Binder replacements at the surface of a LytTR family regulator

A tyrosine on a loop of the target, a LytTR family transcriptional regulator, sat at the middle of the site, with both helices of a 63-residue minibinder lying against it. Beside it were a methionine, a cysteine and a leucine, and around this hydrophobic patch ran a polar rim. The structures and binding effects described here all came from calculation, not experiment.

Target sequence: MQTFFFVKEQGRYVRVDFASILFIEARSNYVQIVTGSRVFMCLVSMRQIEKLLPADSFCRVHRSYIVGISSIQSFDKERIYLDDRMIPIGDRYRSALHRSVTMVRCKNGDSVLMGEEDESFVLMDDED

Starting binder: MSEEDRQPLIRLLNFLQDIIDDGLKKDAYKQKDTINREFIAHGVKSEVILVEKNGRLEIKIVG

Structure prediction before any mutation:
């Protein structure tokens, strides 16, 4: 299976390794492919580029963002944190993210954390 | 504006030139509009226009 694709830039096809991709951001008429060292641009849709990426390594997390799973440092209900960037999680995409990553769950005590005004419903129990 | 702040705009202009060089006139006009929105967002007062000369599109920066 290929681990890279080529993106045309200034008259050349440039190799982009999938492992180097941190995230992909949609713009109005193109996408940006952001790596650790540089940014690439191409005239494709998010749906098109999503099909070119390994599904076990990338997750669509927002209508405008695909993230490299290995680039995720942490996340909460609404945001993914990369080293120096924050990416929103769309409501329709949150369950796909949770299916794509392994989460170690802490034992919850006797309480249920439903209905809090705090919109954070990702339950983390600090009791072991 | 620092050099790092200018790099995204330079990339957009280079991308527009690639689109023009590929003969994609419709996409070039769409990209011109996108660049001008980015110029506004970054406080750039200049405007990008496309001018046809000798059957080819050329990028001009005005203002």
């Amino acid at each position: 299976m290929q681990t890279f694709f080529f993106v045309k830039e200034q008259g050349r096809y440039v190799r982009v390794d999938f492992a180097s991709i941190l995230f992909i951001e949609a713009r109005s008429n193109y996408v940006q492919i952001v790596t650790g060292s540089r940014v690439f641009m191409c005239l494709v849709s998010m749906r098109q580029i999503e099909k070119l990426l390994p599904a076990d390594s990338f997750c669509r997390v927002h209508r405008s963002y695909i993230v490299g799973i290995s680039s995720i440092q942490s996340f909460d209900k609404e945001r993914i944190y990369l080293d120096d960037r924050m990416i929103p999680i769309g409501d329709r995409y949150r369950s796909a993210l949770h299916r794509s990553v392994t989460m170690v769950r802490c034992k919850n005590g006797d309480s249920v954390l439903m209905g809090e005004e705090d919109e954070s419903f990702v339950l983390m129990d600090d009791e072991d | 504006m620092s050099e790092e702040d200018r790099q995204p705009l330079i990339r957009l202009l280079n991308f527009l030139q690639d689109i023009i060089d590929d003969g994609l006139k419709k996409d070039a006009y769409k990209q011109k509009d996108t660049i001008n929105r980015e110029f506004i967002a970054h406080g750039v007062k200049s405007e990008v226009i496309l001018v046809e000369k000798n059957g080819r599109l050329e990028i001009k920066i005005v203002g």

From the binder's first helix, Leu12, Phe15 and Ile19 covered the target patch of Tyr30, Met41, Cys42 and Leu43, while Asp18 and Asp22 reached target Gln10 and Lys8, respectively. The second helix ran along the target loop holding Ser28, Asn29 and Tyr30. Each step made replacements in the parent, meaning the best binder so far, and was judged against it.

The first step combined D18Y and T34I. Binder Asp18 had hydrogen-bonded to the backbone of target Gln10, and Thr34 to target Ser28 and Asn29. The pair was predicted to be harmful, and the binder could not be placed reliably. Lost hydrogen bonds on either helix might have been responsible.

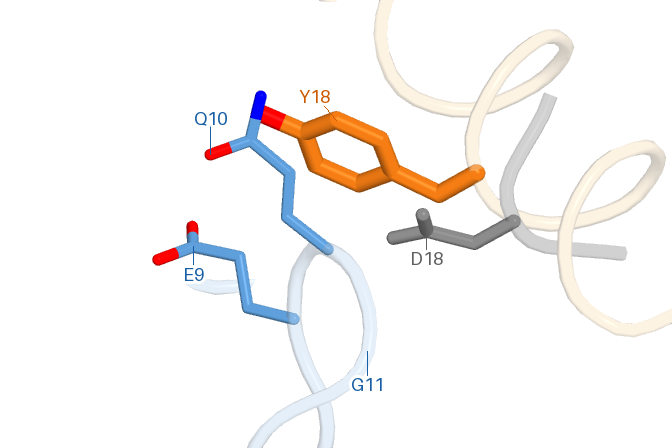
D18Y beside target Glu9, Gln10 and Gly11, with the old side chain in gray, the new one in orange and target residues in blue. Only one of the repeated predictions is pictured each time, with dashes for its possible hydrogen bonds; only those that persist from model to model count as bonds in the text.

Next came N14K and E38K, where binder Asn14 had rested against target Gln10 and Glu38 had grazed target Arg27. The modelled interaction got weaker. No dependable arrangement emerged, though a lysine near Arg27 could plausibly have been repelled.

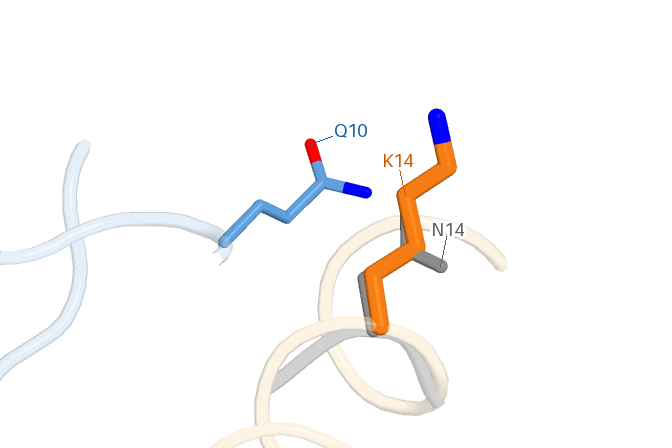
N14K near target Gln10, with the variant laid onto the parent's pose.

D18M and R37A replaced the binder side chains that hydrogen-bonded to the target's Gln10 backbone and Ser28. The calculation disfavored them and left the binder's position uncertain. Neither methionine nor alanine could readily make those bonds, which may explain the loss.

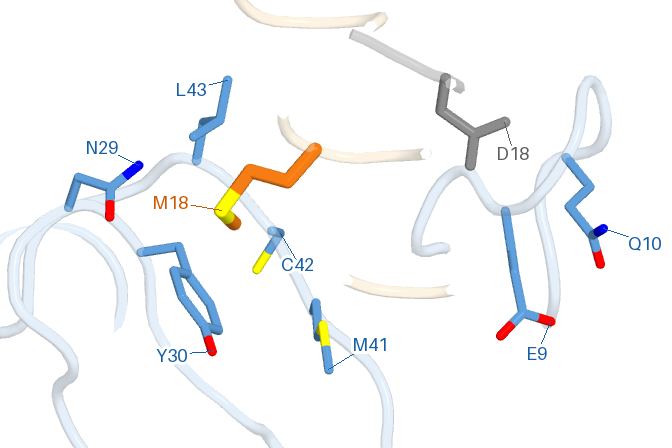
D18M laid onto the parent's pose, with target residues including Glu9, Gln10, Tyr30 and Met41.

E38D shortened the binder acid at the fringe of target Arg27. It was predicted to be harmless but no improvement, and was not kept. The aspartate offered the same charge and the same glancing contact.

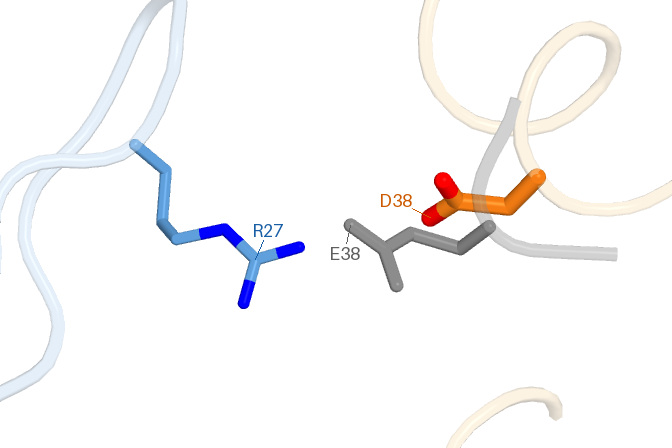
E38D beside target Arg27.

F15L exchanged the binder ring that spanned target Tyr30, Met41, Cys42 and Leu43 for a leucine. Predicted affinity stayed about level, and Phe15 remained in the parent. Leucine reached only Tyr30, suggesting that a smaller hydrophobic contact sufficed in this setting.

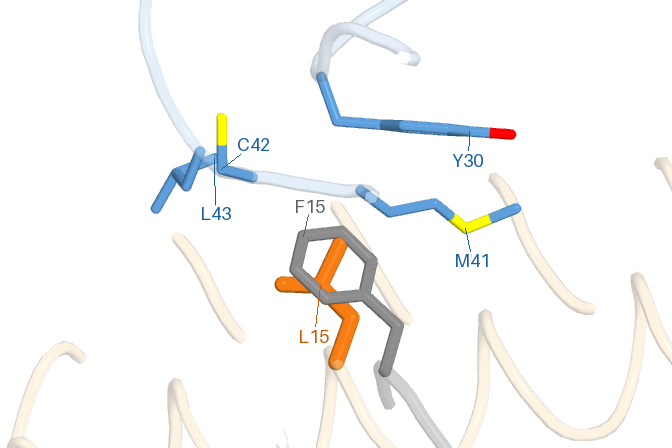
F15L against target Tyr30, Met41, Cys42 and Leu43.

N14R and D18H altered both binder residues that met target Gln10. Predicted affinity decreased, and the complex had no trustworthy geometry. Added bulk or the loss of the aspartate's hydrogen bond could have unsettled this edge.

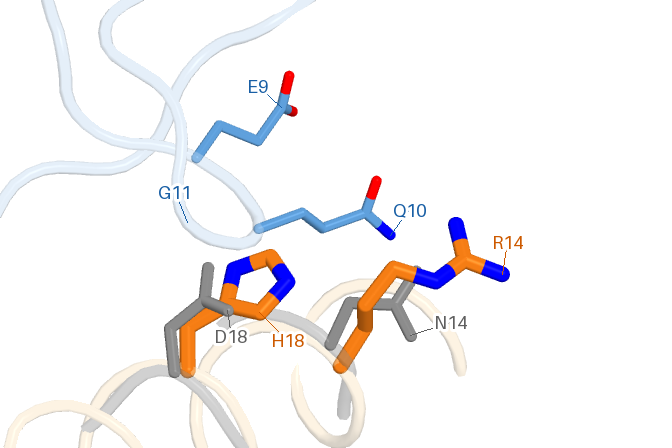
N14R and D18H near target Glu9, Gln10 and Gly11.

The next step paired P8F with T34D. Binder Pro8 had made no steady contact, while Thr34 bonded to target Ser28 and Asn29. The modelled interaction got stronger, and this became the parent. Phe8 lay against target Met41, Asp34 kept the bond to target Ser28, and binder Asn14 gained one to target Gln10. Wider hydrophobic coverage and an acid near target Arg27 were both plausible contributors, but their effects could not be separated.

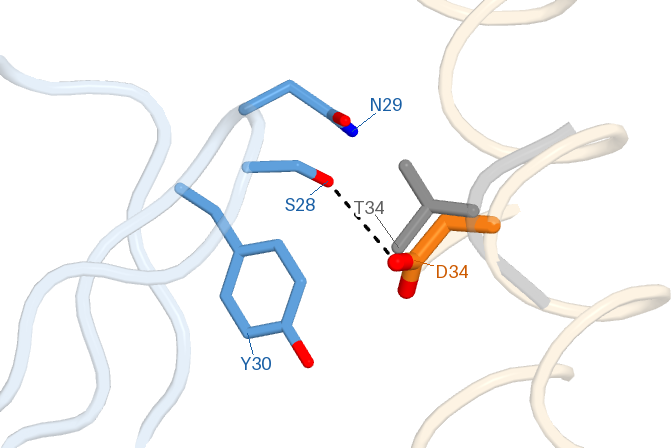
T34D beside target Ser28, Asn29 and Tyr30.

L24I and D27T both bordered target Leu43, which binder Leu24 brushed from a loop and Asp27 leaned on from the second helix. The calculation strongly disfavored the pair. Without a reliable model of the complex the cause was unclear, although side chains branched close to the backbone might have strained this corner.

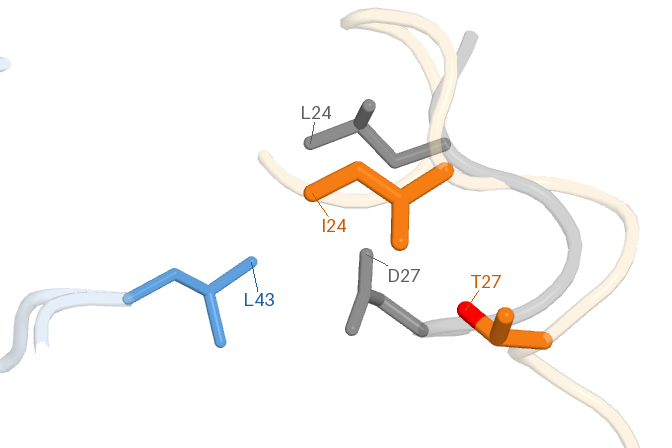
L24I and D27T near target Leu43, laid onto the parent's pose.

Q31I replaced a glutamine on the binder's second helix that lay against target Tyr30. Predicted affinity increased greatly, and Ile31 was carried forward. It touched the same tyrosine, probably giving the ring a better hydrophobic partner than an amide had. Binder Phe8 now also reached target Gln32, while binder Arg11 came near the like charge of target Arg38. In this new parent, Asp34 had given up its bond to target Ser28, but formed a salt bridge with target Arg27 and a hydrogen bond with Tyr30.

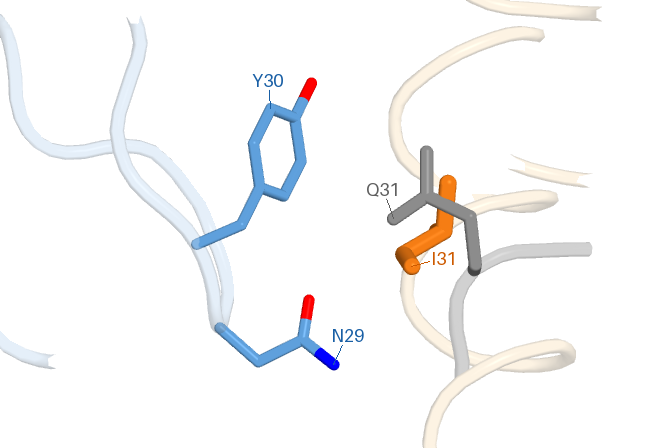
Q31I beside target Asn29 and Tyr30.

D27Q and E47K followed. Binder Asp27 by now hydrogen-bonded to target Asn29 as well as touching Leu43, whereas Glu47, on a binder strand, had no steady partner. The combination was predicted to be harmful. Gln27 kept only the Leu43 contact, and binder Asp34 lost its links to target Arg27 and Tyr30, hinting at a shift along the loop.

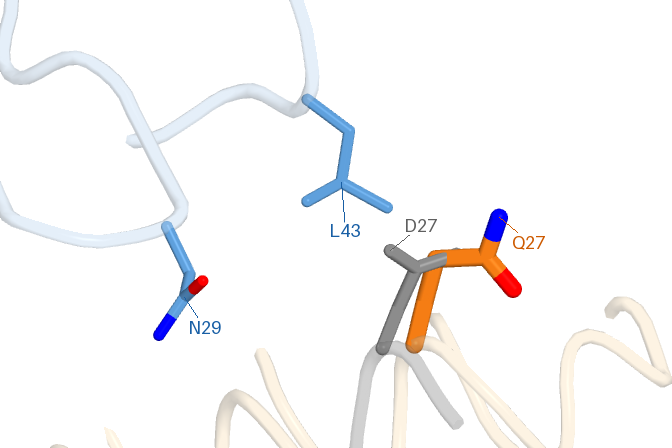
D27Q, made together with E47K, near target Asn29 and Leu43.

D27Q was then made alone, again replacing the partner of target Asn29 and Leu43. The modelled interaction weakened, with the same contact changes. The glutamine was therefore enough to do harm, perhaps because it was too long to preserve the bonds to Asn29.

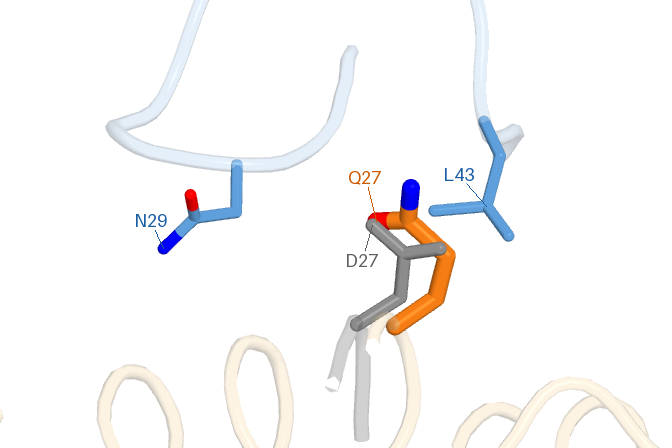
D27Q alone, near target Asn29 and Leu43.

L12W and D18A enlarged a binder residue resting on target Tyr30 and Met41 and trimmed the one bonded to target Gln10. This step was disfavored by the calculation. Trp12 touched target Arg27 and Met41 and hydrogen-bonded to Tyr30, but Ala18 made no lasting contact, and binder Asp22 lost its salt bridge to target Lys8. The losses along the rim may have outweighed anything the tryptophan added.

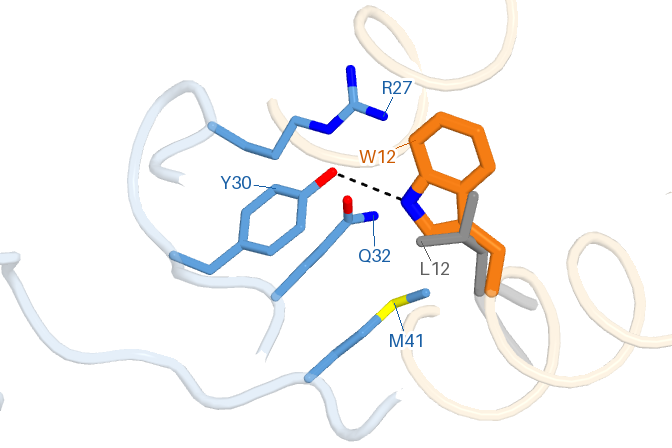
L12W among target Arg27, Tyr30, Gln32 and Met41.

D18N and D27R changed the binder aspartates that bonded to target Gln10 and Asn29. Predicted affinity fell sharply. Asn18 still touched Gln10 and binder Arg27 touched target Leu43, but neither made hydrogen bonds, and binder Asp34 lost its salt bridge. Mere contact seemed a poor substitute for those polar links.

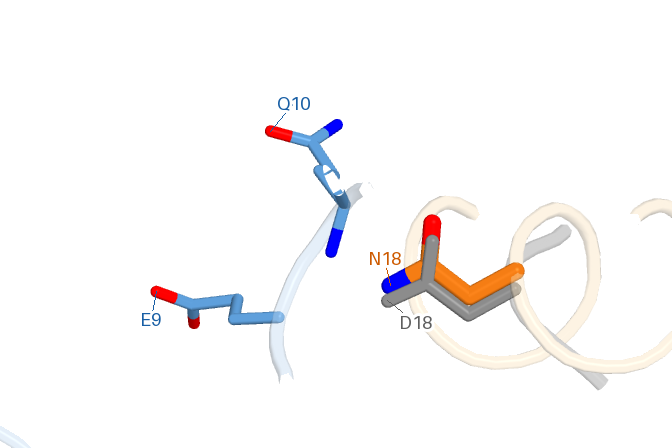
D18N beside target Glu9 and Gln10.

R11K and L12F came next, with binder Arg11 close to target Arg38 and Leu12 on target Tyr30 and Met41. Together they were predicted to be harmful. Both new side chains met Met41 and the like-charge contact disappeared, but Phe12 missed Tyr30, and binder Phe8 left target Gln32 and Met41. Crowding around the methionine was a possible cause.

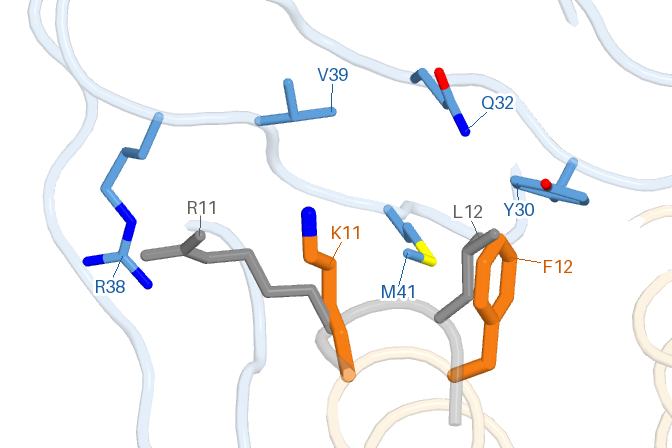
R11K and L12F with target Tyr30, Gln32, Arg38, Val39 and Met41.

D18A and D34G took one acid from each binder helix, the first bonded to target Gln10 and the second to target Arg27 and Tyr30. The modelled interaction became much weaker. Neither new residue held a steady contact, and binder Glu38 no longer rested on Arg27. Polar anchoring was probably lost on both sides, and glycine may also have loosened the helix.

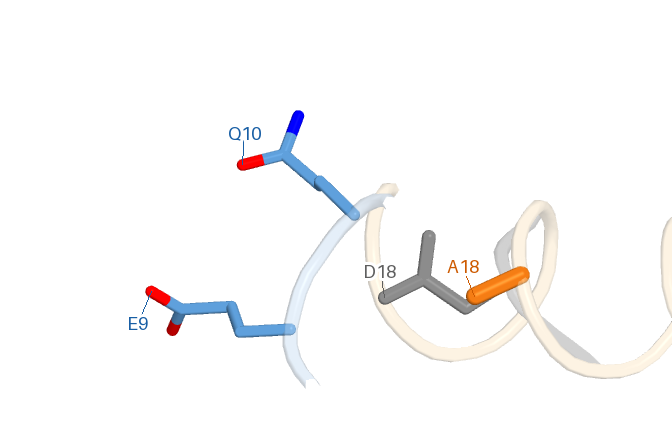
D18A beside target Glu9 and Gln10.

F15N put a small amide where the binder's ring had covered target Tyr30, Met41 and Cys42. It was predicted to be very harmful, and no convincing placement was found. Since leucine had been tolerated in an earlier parent, polarity against the hydrophobic patch was a likelier problem than size alone.

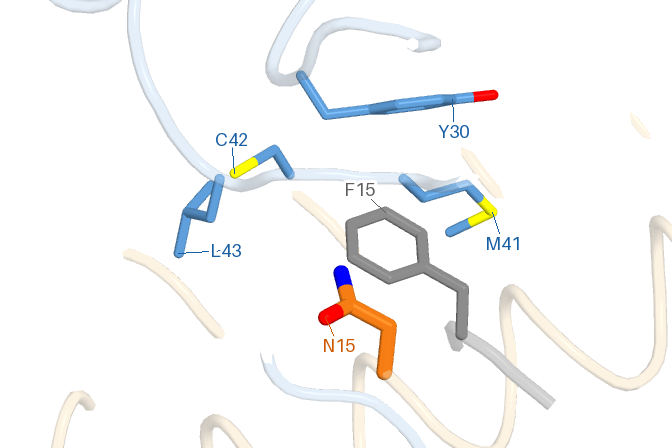
F15N facing target Tyr30, Met41, Cys42 and Leu43.

D33E lengthened an acid on the binder's second helix that had no regular contact with the target. The calculation was essentially indifferent, and the parent stood. Glu33 found no partner either, consistent with a position outside the interface.

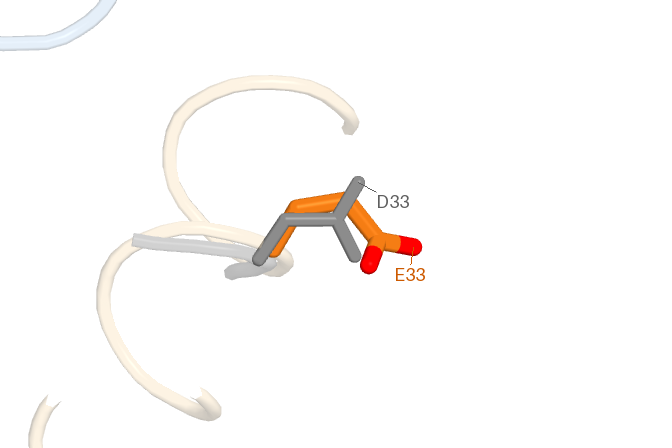
D33E, with no target residue near enough to be drawn.

F15L returned alongside K30E, with binder Phe15 on target Tyr30, Met41 and Cys42, and Lys30 against target Asn29. Predicted affinity decreased. Leu15 kept Tyr30 and Met41 but not Cys42, and Glu30 only skimmed Asn29. The earlier tolerance of leucine cast suspicion on K30E, but the parent had changed since then, so either could have been responsible.

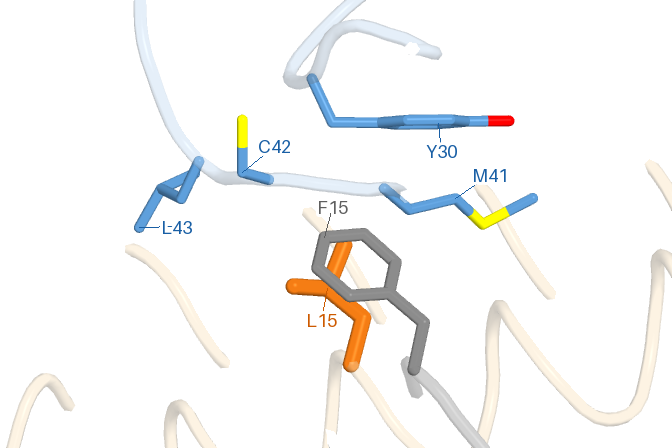
F15L near target Tyr30, Met41, Cys42 and Leu43.

F8P and D34T restored two starting residues while leaving Ile31 in place. Binder Phe8 had lain on target Gln32 and Met41, and Asp34 had engaged target Arg27, Ser28 and Tyr30. The reversal was strongly disfavored by the calculation. Pro8 scarcely reached Met41, and Thr34 bonded to target Asn29 with no salt bridge. Ile31 evidently had not made the earlier pair dispensable.

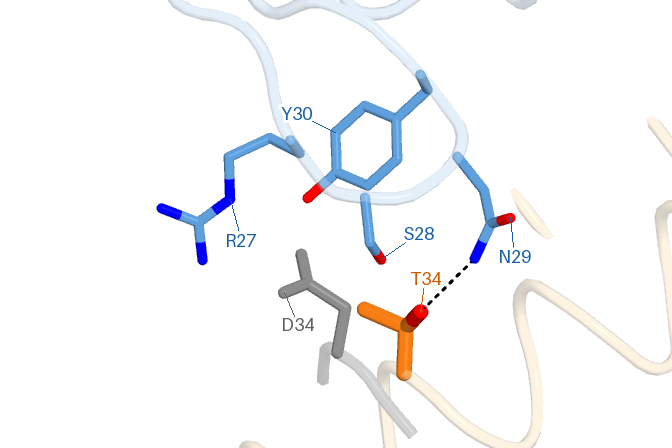
D34T beside target Arg27, Ser28, Asn29 and Tyr30.

The best design overall carried P8F, Q31I and T34D. The calculation favored it by a wide margin over the start, and its interface was modelled with confidence.

Final binder: MSEEDRQFLIRLLNFLQDIIDDGLKKDAYKIKDDINREFIAHGVKSEVILVEKNGRLEIKIVG

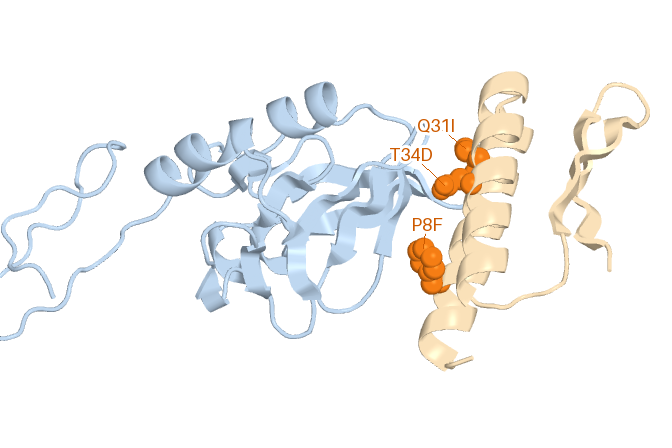
The final complex, with the target in pale blue, the binder in pale orange and the side chains changed by P8F, Q31I and T34D as orange spheres.

Taken together, the predictions favored a binder that surrounded target Tyr30 and Met41 with hydrophobic side chains. The clearest single gain was isoleucine at binder position 31. Position 15 called for a nonpolar residue, with phenylalanine the safest of those tried, and Leu12 and Ile19 completed the cover of the patch. Phe8 and Asp34 were favored as a pair, the ring over target Met41 and Gln32 and the acid joining binder Glu38 at target Arg27.

Around the rim, the predictions favored short acids: binder Asp27 against target Asn29, and Asp18 against target Gln10, next to the untested salt bridge from binder Asp22 to target Lys8. Every variant lacking Asp18 fared worse, although each carried a second replacement. The changes to avoid, by these calculations, were a polar residue such as asparagine at binder position 15 and glutamine at 27 and, on the less certain evidence of paired replacements, aromatic bulk at 12, positive charge at 14 and loss of the acids at 18, 34 or 38.